# Reading a mixed acidic and greasy patch: a nanobody against a phosphocarrier protein

How does a binder hold a surface that offers several things at once? This site has carboxylates that invite positive charge or hydrogen bonds, small nonpolar side chains that invite greasy ones, and exposed backbone that can pair with polar groups. Each binder position has to suit its own neighborhood.

The target is the phosphocarrier protein from Gammaproteobacteria. The binder is a nanobody, a single antibody domain that reaches the target here through its CDR2 and CDR3 loops. Both the structures and the binding outcomes below are computed from predicted complexes, not measured at the bench.

Target sequence: MNRHSCTLLISNKRGLHARASASLASLAACFPCDIGLGPSPEQLCNAKNILEVMMLAASPGTELHLCAEGEQAAEAVSALQQLVNDRFNEDQDSPTKP

Starting nanobody: QVQLVESGGGLVQAGDSLRLACAASGITINSYTMGWFRQAPGKEREYIARIMRGGDNTYYADSVKGRYTISRDNAKNTAYLQMNSLKPEDTANYYCAASKLFLPGDEEDRYDYWGQGTQVTVSS

Predicted structure:
Amino acid sequence: MNRHSCTLLISNKRGLHARASASLASLAACFPCDIGLGPSPEQLCNAKNILEVMMLAASPGTELHLCAEGEQAAEAVSALQQLVNDRFNEDQDSPTKP
Amino acid sequence: QVQLVESGGGLVQAGDSLRLACAASGITINSYTMGWFRQAPGKEREYIARIMRGGDNTYYADSVKGRYTISRDNAKNTAYLQMNSLKPEDTANYYCAASKLFLPGDEEDRYDYWGQGTQVTVSS
Repeated sequence: MNRHSCTLLISNKRGLHARASASLASLAACFPCDIGLGPSPEQLCNAKNILEVMMLAASPGTELHLCAEGEQAAEAVSALQQLVNDRFNEDQDSPTKP
Repeated sequence: QVQLVESGGGLVQAGDSLRLACAASGITINSYTMGWFRQAPGKEREYIARIMRGGDNTYYADSVKGRYTISRDNAKNTAYLQMNSLKPEDTANYYCAASKLFLPGDEEDRYDYWGQGTQVTVSS
């Protein structure tokens, strides 16, 4: 079983609101593996489904489990962790550049 | 009430093909990960294949990879297992299962609903 997991810390100012959830789901959809996201390994939603991701209602400071299974699972985990660590490219420490 | 009913089993010769069906009621199969397991006489129940909700990704046990194909028809609320190039060692009672979990993997205790099974016998 090609299964990889990590813990994500939601740290962008607005949390998993609609735009952040869409970014996460869109990136997840680039990978052939199945990707679950949720508060515990037993409560994973489909990370490729924008509505399910939004329903997590994760605020800043929330830790989520990310689990990927199948082809390119390690790459998927790494990419999604980077997106979350980059705060979905939303946050204000970037000067509001153009 | 959830019910899974397998059909399509029977007696076939080595090298033949069969298609098993799993008709579901009480759930919408597109919202569940559906799996197939089998149990040969005197052995533990063995994971065969699963099809994931929401993305239709499929996974197979090494023993059947390349020979079996799992699929579903949401309009008929039915999952299928196409079995090609059957061997005598594929002889077993085949079970359909459904899981409430998104990623249940290959562990039978992560599947919540089970059919009663359909027998497949492959003679030499």

Residue numbers simply count along each chain. In the starting model, binder CDR2 supplies Arg50, Met52, Arg53, Asn57 and Tyr59, while CDR3 supplies Leu101, Phe102 and Leu103. Each candidate below is compared with the incumbent, the best design so far.

## N57G

Problem: Binder Asn57, in CDR2, hydrogen-bonds to target Asp34 and to the backbone of target Pro32. What happens if glycine takes its place?

Solution: The candidate ranks worse, and the incumbent stays. The model gives no reliable placement for the new residue. Glycine has no side chain to make those hydrogen bonds, which probably explains the drop.

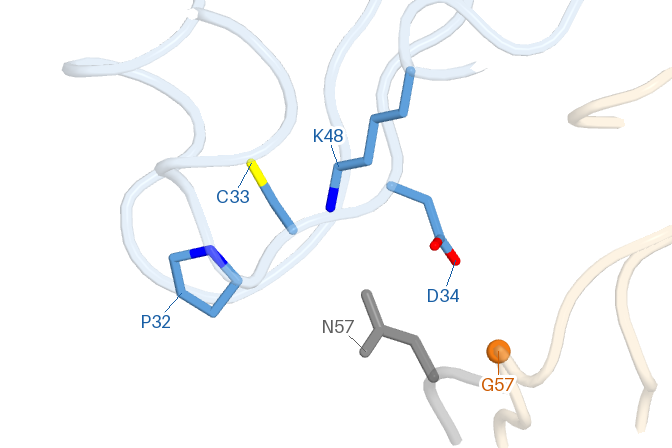
Close-up of N57G near target residues Pro32, Cys33, Asp34 and Lys48, with the old side chain in gray, the new one in orange and the target in blue. In every panel, a dashed line is a polar contact in that particular model; the text follows the consensus of the predictions, so the two can differ.

## N57T

Problem: Asn57 still touches Asp34 and the Pro32 backbone. Can threonine, smaller but still polar, do the same work?

Solution: This candidate also comes out behind in the prediction, so Asn57 remains. Again the interface is not modelled with confidence. Threonine's hydroxyl is likely a poor substitute for asparagine's amide here.

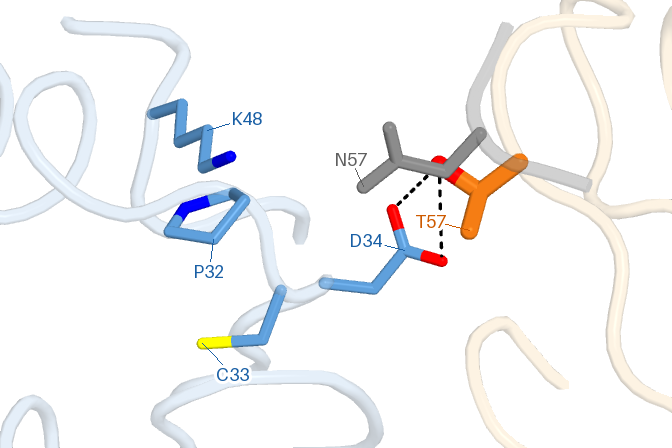
Close-up of N57T with target residues Pro32, Cys33, Asp34 and Lys48.

## Y59D

Problem: Binder Tyr59, in CDR2, packs on target Asp34, Glu69 and Gly70. Its side chain also hydrogen-bonds to Asp34 and to the backbone of Asp34 and Glu69. How does aspartate fare instead?

Solution: It ranks worse, and the incumbent is unchanged. No dependable pose emerges. A likely reason is charge: the replacement puts an acid where the target already has two, and gives up the aromatic ring.

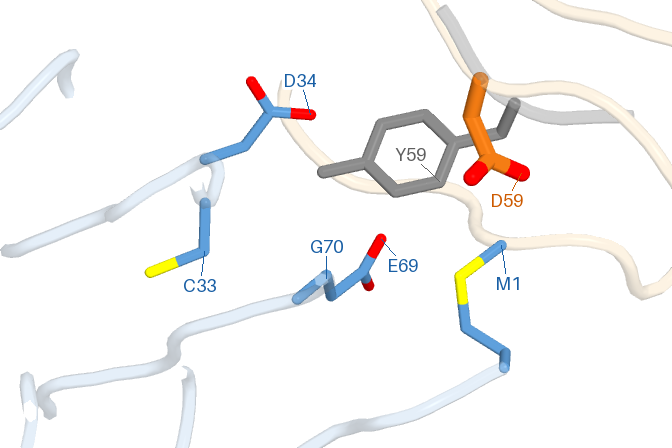
Close-up of Y59D with target residues Met1, Cys33, Asp34, Glu69 and Gly70.

## N57F

Problem: Back at Asn57, with its hydrogen bonds to Asp34 and the Pro32 backbone. Would a large aromatic side chain find more to hold?

Solution: The candidate ranks far worse, and Asn57 stays. The predicted arrangement is too uncertain to read contacts from. Phenylalanine is bulky and cannot hydrogen-bond through its side chain, a plausible mismatch for this polar spot.

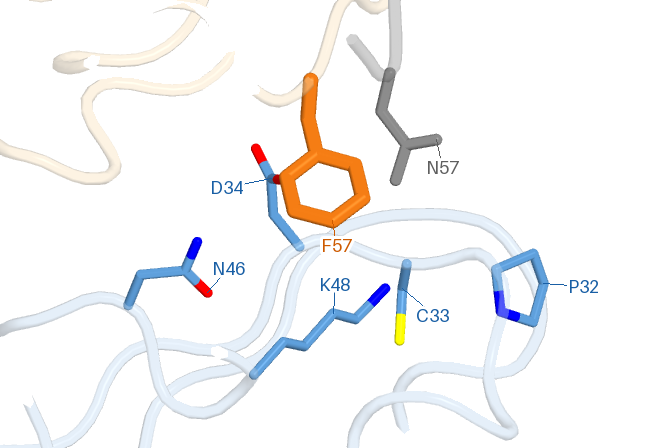
Close-up of N57F with target residues Pro32, Cys33, Asp34, Asn46 and Lys48.

## R50S

Problem: Binder Arg50, in CDR2, forms a salt bridge with target Glu69. Is a small, neutral serine enough?

Solution: It falls far behind in the prediction, so Arg50 is kept. The model loses its confidence in the interface. Serine carries no positive charge to answer Glu69, the probable cause.

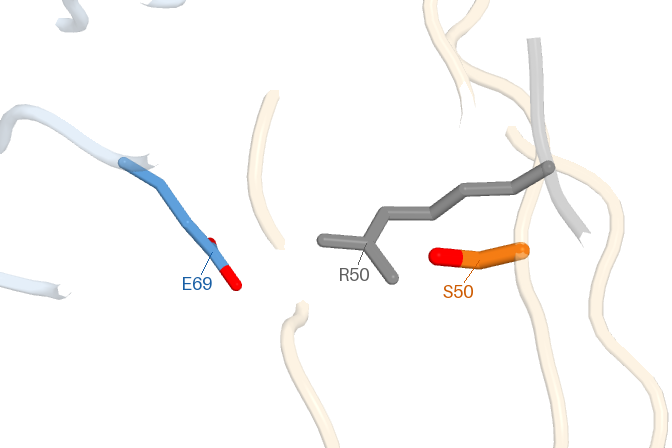
Close-up of R50S with target residue Glu69.

## Y59F

Problem: Tyr59 both packs and hydrogen-bonds around Asp34 and Glu69. Phenylalanine keeps the ring and drops only the hydroxyl. Does the ring suffice?

Solution: The candidate ranks far worse, and the incumbent holds. There is no trustworthy pose to inspect. Since the hydroxyl is all that is removed, its hydrogen bonds appear to matter a great deal.

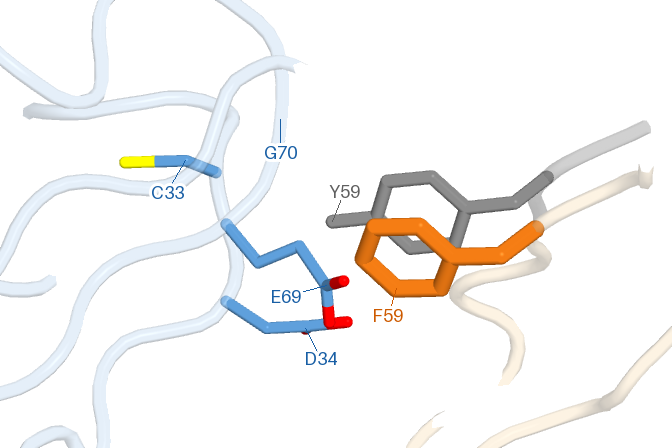
Close-up of Y59F with target residues Cys33, Asp34, Glu69 and Gly70.

## L101S

Problem: Binder Leu101, in CDR3, rests against target Glu42, a greasy side chain beside an acid. What does serine do there?

Solution: The candidate ranks better and becomes the incumbent. Ser101 still packs against Glu42. Nearby, binder Phe102 gains packing on Asp34 and a backbone-to-backbone hydrogen bond with Leu44, though it leaves Gly36, and Asn57 loses its bond to the Pro32 backbone. A small polar side chain probably sits more comfortably beside a carboxylate.

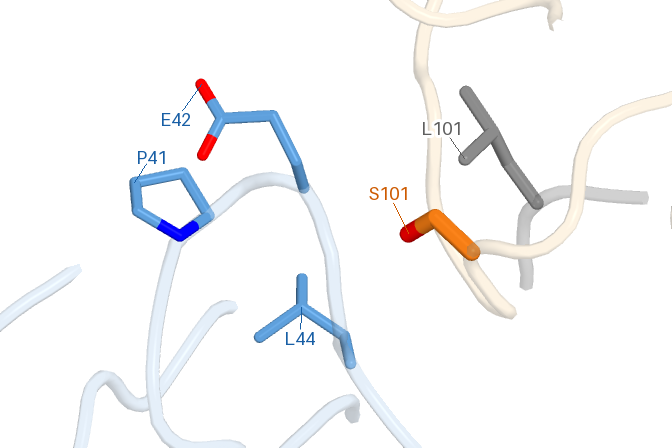
Close-up of L101S with target residues Pro41, Glu42 and Leu44.

## S101I

Problem: The incumbent now has Ser101 against Glu42. Would isoleucine, nonpolar and branched, serve as well?

Solution: It ranks worse, so Ser101 stays. Ile101 also packs on Glu42, but Phe102 loses its backbone hydrogen bond with Leu44 even as it gains packing there and on Gly36. The result fits the idea that a greasy side chain is less suited to this acidic neighbor.

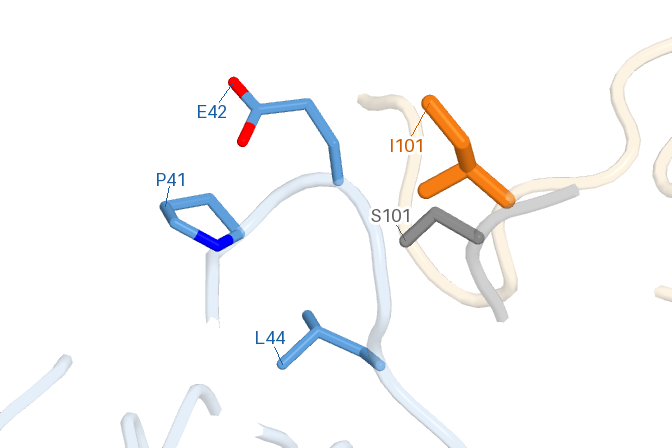
Close-up of S101I with target residues Pro41, Glu42 and Leu44.

## F102L

Problem: Binder Phe102, in CDR3, packs on target Asp34, Ile35, Cys45 and Asn46, and its backbone bonds with that of Leu44. Can leucine, nonpolar but not aromatic, fill in?

Solution: The candidate comes out behind in the prediction, and Phe102 remains. Leu102 is modelled in a different place, against Asp34, Cys67, Ala68 and Glu69, with a backbone hydrogen bond to Glu69. Leucine is smaller and lacks the ring, so it may not hold the original spot.

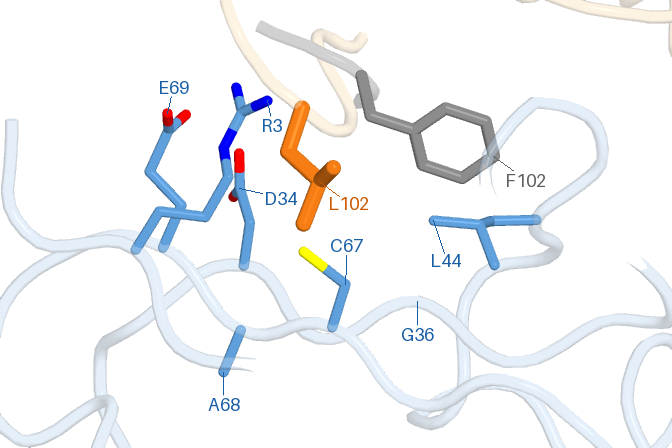
Close-up of F102L, the old binder laid onto the new pose, with target residues Arg3, Asp34, Gly36, Leu44, Cys67, Ala68 and Glu69.

## L103Q

Problem: Binder Leu103, in CDR3, packs on target Asp34, Cys67, Ala68 and Glu69, and its backbone hydrogen-bonds to Arg3. What if the side chain becomes a polar amide of similar length?

Solution: It ranks worse; the incumbent stands. Gln103 gains a hydrogen bond to the Asp34 backbone but keeps packing only on Asp34. A polar side chain is likely a weaker match for the nonpolar surface at Cys67 and Ala68.

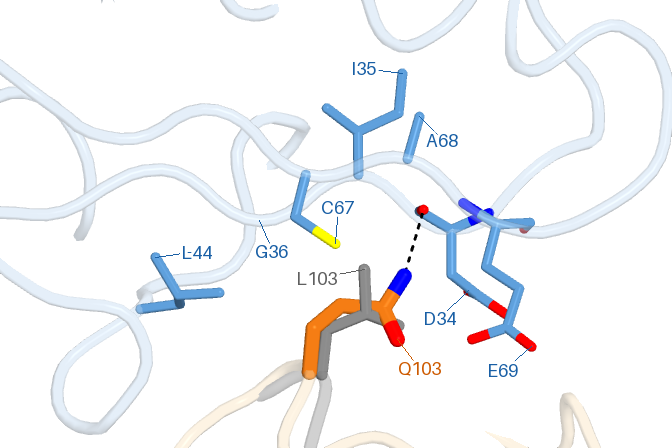
Close-up of L103Q with target residues Asp34, Ile35, Gly36, Leu44, Cys67, Ala68 and Glu69.

## L103D

Problem: The same Leu103, with the same packing and the same backbone bond to Arg3, is now exchanged for aspartate. Does a negative charge fit?

Solution: The candidate ranks far worse and is dropped. The prediction offers no firm pose. An acid near Asp34 and Glu69 probably meets repulsion, and it also lacks leucine's greasy surface.

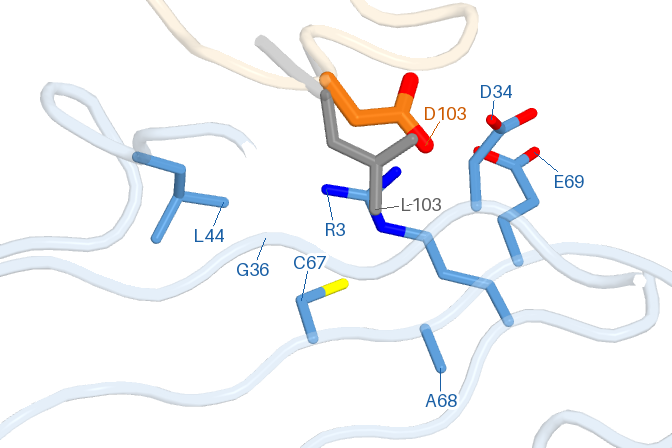
Close-up of L103D, the variant laid onto the earlier design's pose, with target residues Arg3, Asp34, Gly36, Leu44, Cys67, Ala68 and Glu69.

## L103F

Problem: If Leu103 packs on Asp34, Cys67, Ala68 and Glu69, does a larger nonpolar side chain pack more?

Solution: It does touch more, yet it ranks far worse, and Leu103 stays. Phe103 keeps those four neighbors and adds Leu44, but the backbone bond to Arg3 goes, as does the one between Phe102 and Leu44. The extra bulk may be what disturbs the surroundings.

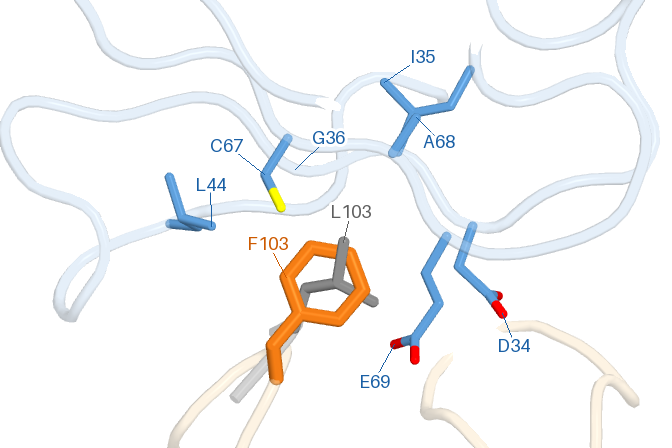
Close-up of L103F with target residues Asp34, Ile35, Gly36, Leu44, Cys67, Ala68 and Glu69.

## M52L

Problem: Binder Met52, in CDR2, packs on target Asp34. Leucine is also nonpolar, but branched and without sulfur. Does so mild a replacement register?

Solution: The candidate ranks far better and becomes the incumbent. Leu52 still packs on Asp34, so its own contact does not explain the size of the gain. Elsewhere, Ser101 now hydrogen-bonds to the Leu44 backbone and binder Arg110 packs on Glu42, while binder Asp109 sits near that same acid.

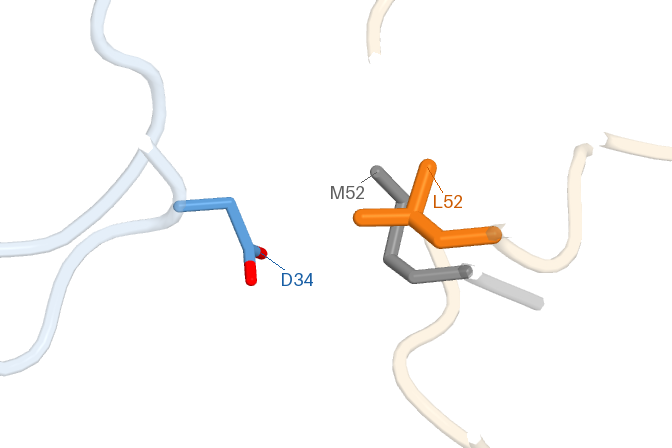
Close-up of M52L with target residue Asp34.

## R110E

Problem: In the incumbent, binder Arg110, in CDR3, forms a salt bridge with target Glu42 and packs on it and Pro41, but also lies close to the like-charged Arg3. What follows from reversing its charge?

Solution: The candidate ranks better and is carried forward. Glu110 makes only slight contact with Arg3, Pro41 and Glu42. Binder Pro104 gains a backbone hydrogen bond to Arg3, while Arg53 loses one to the Leu44 backbone. Relief of repulsion with Arg3 may contribute, but with a salt bridge lost, the contacts do not fully account for the gain.

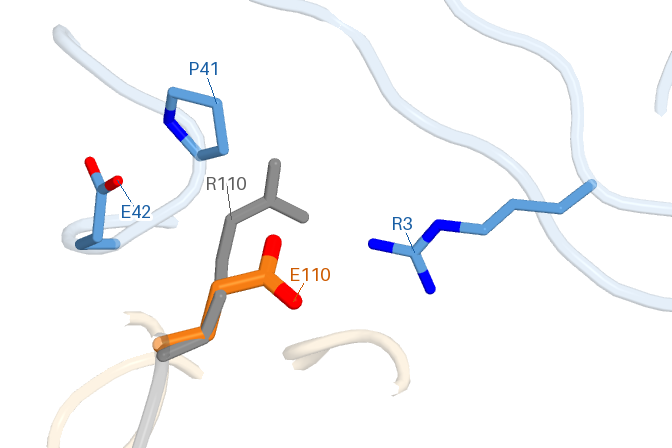
Close-up of R110E with target residues Arg3, Pro41 and Glu42.

## R53N

Problem: Binder Arg53, in CDR2, makes a salt bridge with target Glu52. Can neutral asparagine replace it?

Solution: It ranks worse, and Arg53 is retained. Asn53 finds no lasting partner on the target. The shorter, uncharged side chain cannot form the salt bridge, the likely cost.

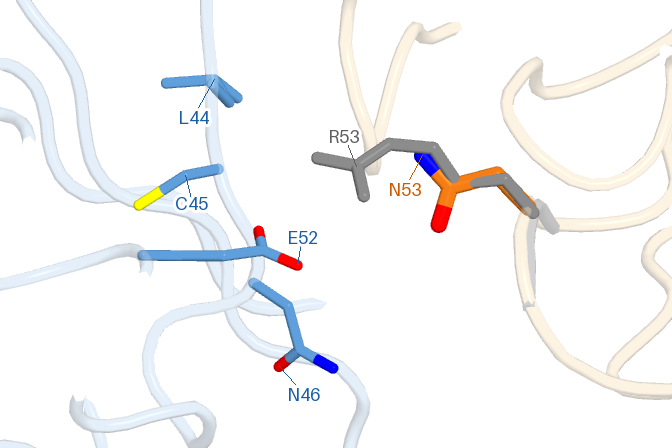
Close-up of R53N with target residues Leu44, Cys45, Asn46 and Glu52.

## L103I

Problem: Leu103 now packs on Asp34, Ile35, Cys67, Ala68 and Glu69, with its backbone bonded to Arg3. Isoleucine has the same size and greasiness but a different branch point. Does the shape matter?

Solution: The two rank about level, so the incumbent stays. Ile103 keeps the backbone bond but packs only on Asp34, while Arg53 regains a hydrogen bond to the Leu44 backbone. Similar size and polarity may explain the tie, though the thinner packing alone would not have suggested it.

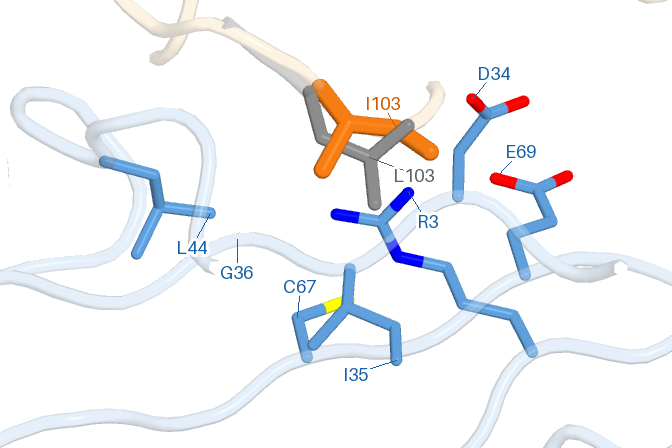
Close-up of L103I with target residues Arg3, Asp34, Ile35, Gly36, Leu44, Cys67 and Glu69.

## Y59E

Problem: Tyr59 packs on Asp34 and Glu69 and hydrogen-bonds to Asp34 and the Glu69 backbone. Would glutamate, a longer acid than aspartate, reach a useful partner?

Solution: The candidate ranks far worse, and Tyr59 stays. Glu59 packs on target Met1 instead and lies close to Glu69. Two negative charges near each other, with tyrosine's bonds gone, plausibly account for the loss.

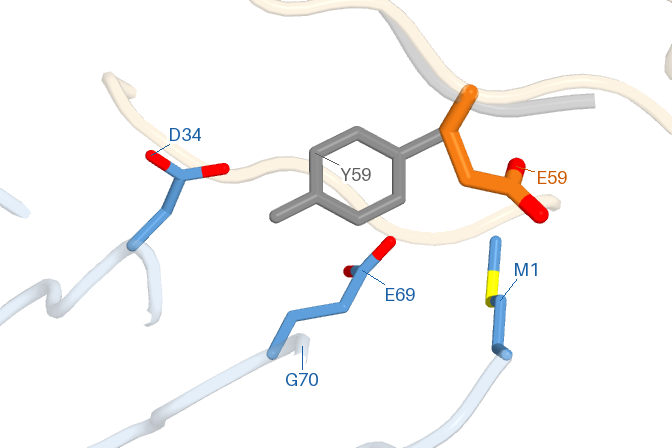
Close-up of Y59E with target residues Met1, Asp34, Glu69 and Gly70.

## The final design

The last incumbent is the overall best. It carries L101S + M52L + R110E and ranks far better than the start in the prediction, with a confidently modelled interface.

Final nanobody: QVQLVESGGGLVQAGDSLRLACAASGITINSYTMGWFRQAPGKEREYIARILRGGDNTYYADSVKGRYTISRDNAKNTAYLQMNSLKPEDTANYYCAASKSFLPGDEEDEYDYWGQGTQVTVSS

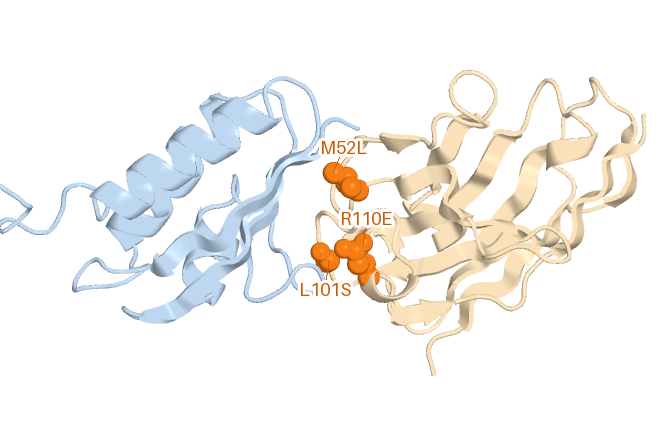
The whole final complex, with the target in pale blue, the binder in pale orange and the side chains that differ from the start as orange spheres.

## What this target wants from a binder

The predictions favor positive charge where the target is acidic: Arg50 facing Glu69 and Arg53 facing Glu52. They favor asparagine at 57, where glycine, threonine and phenylalanine all fall behind, and tyrosine at 59, where both the hydroxyl and the lack of charge seem to count.

In CDR3, they favor a small polar residue at 101 beside Glu42, and phenylalanine over leucine at 102. Position 103 wants a mid-sized nonpolar side chain: leucine and isoleucine are about equal, while polar, acidic and bulkier choices rank lower.

Two preferences are less well understood. Leucine beats methionine at 52, and glutamate beats arginine at 110, but the visible contacts only partly say why. The second is also a caution against assuming that every salt bridge is worth keeping.

What to avoid, on these predictions, is an acid at 59 or 103, near Asp34 and Glu69, a greasy side chain at 101, and extra bulk at 57 or 103.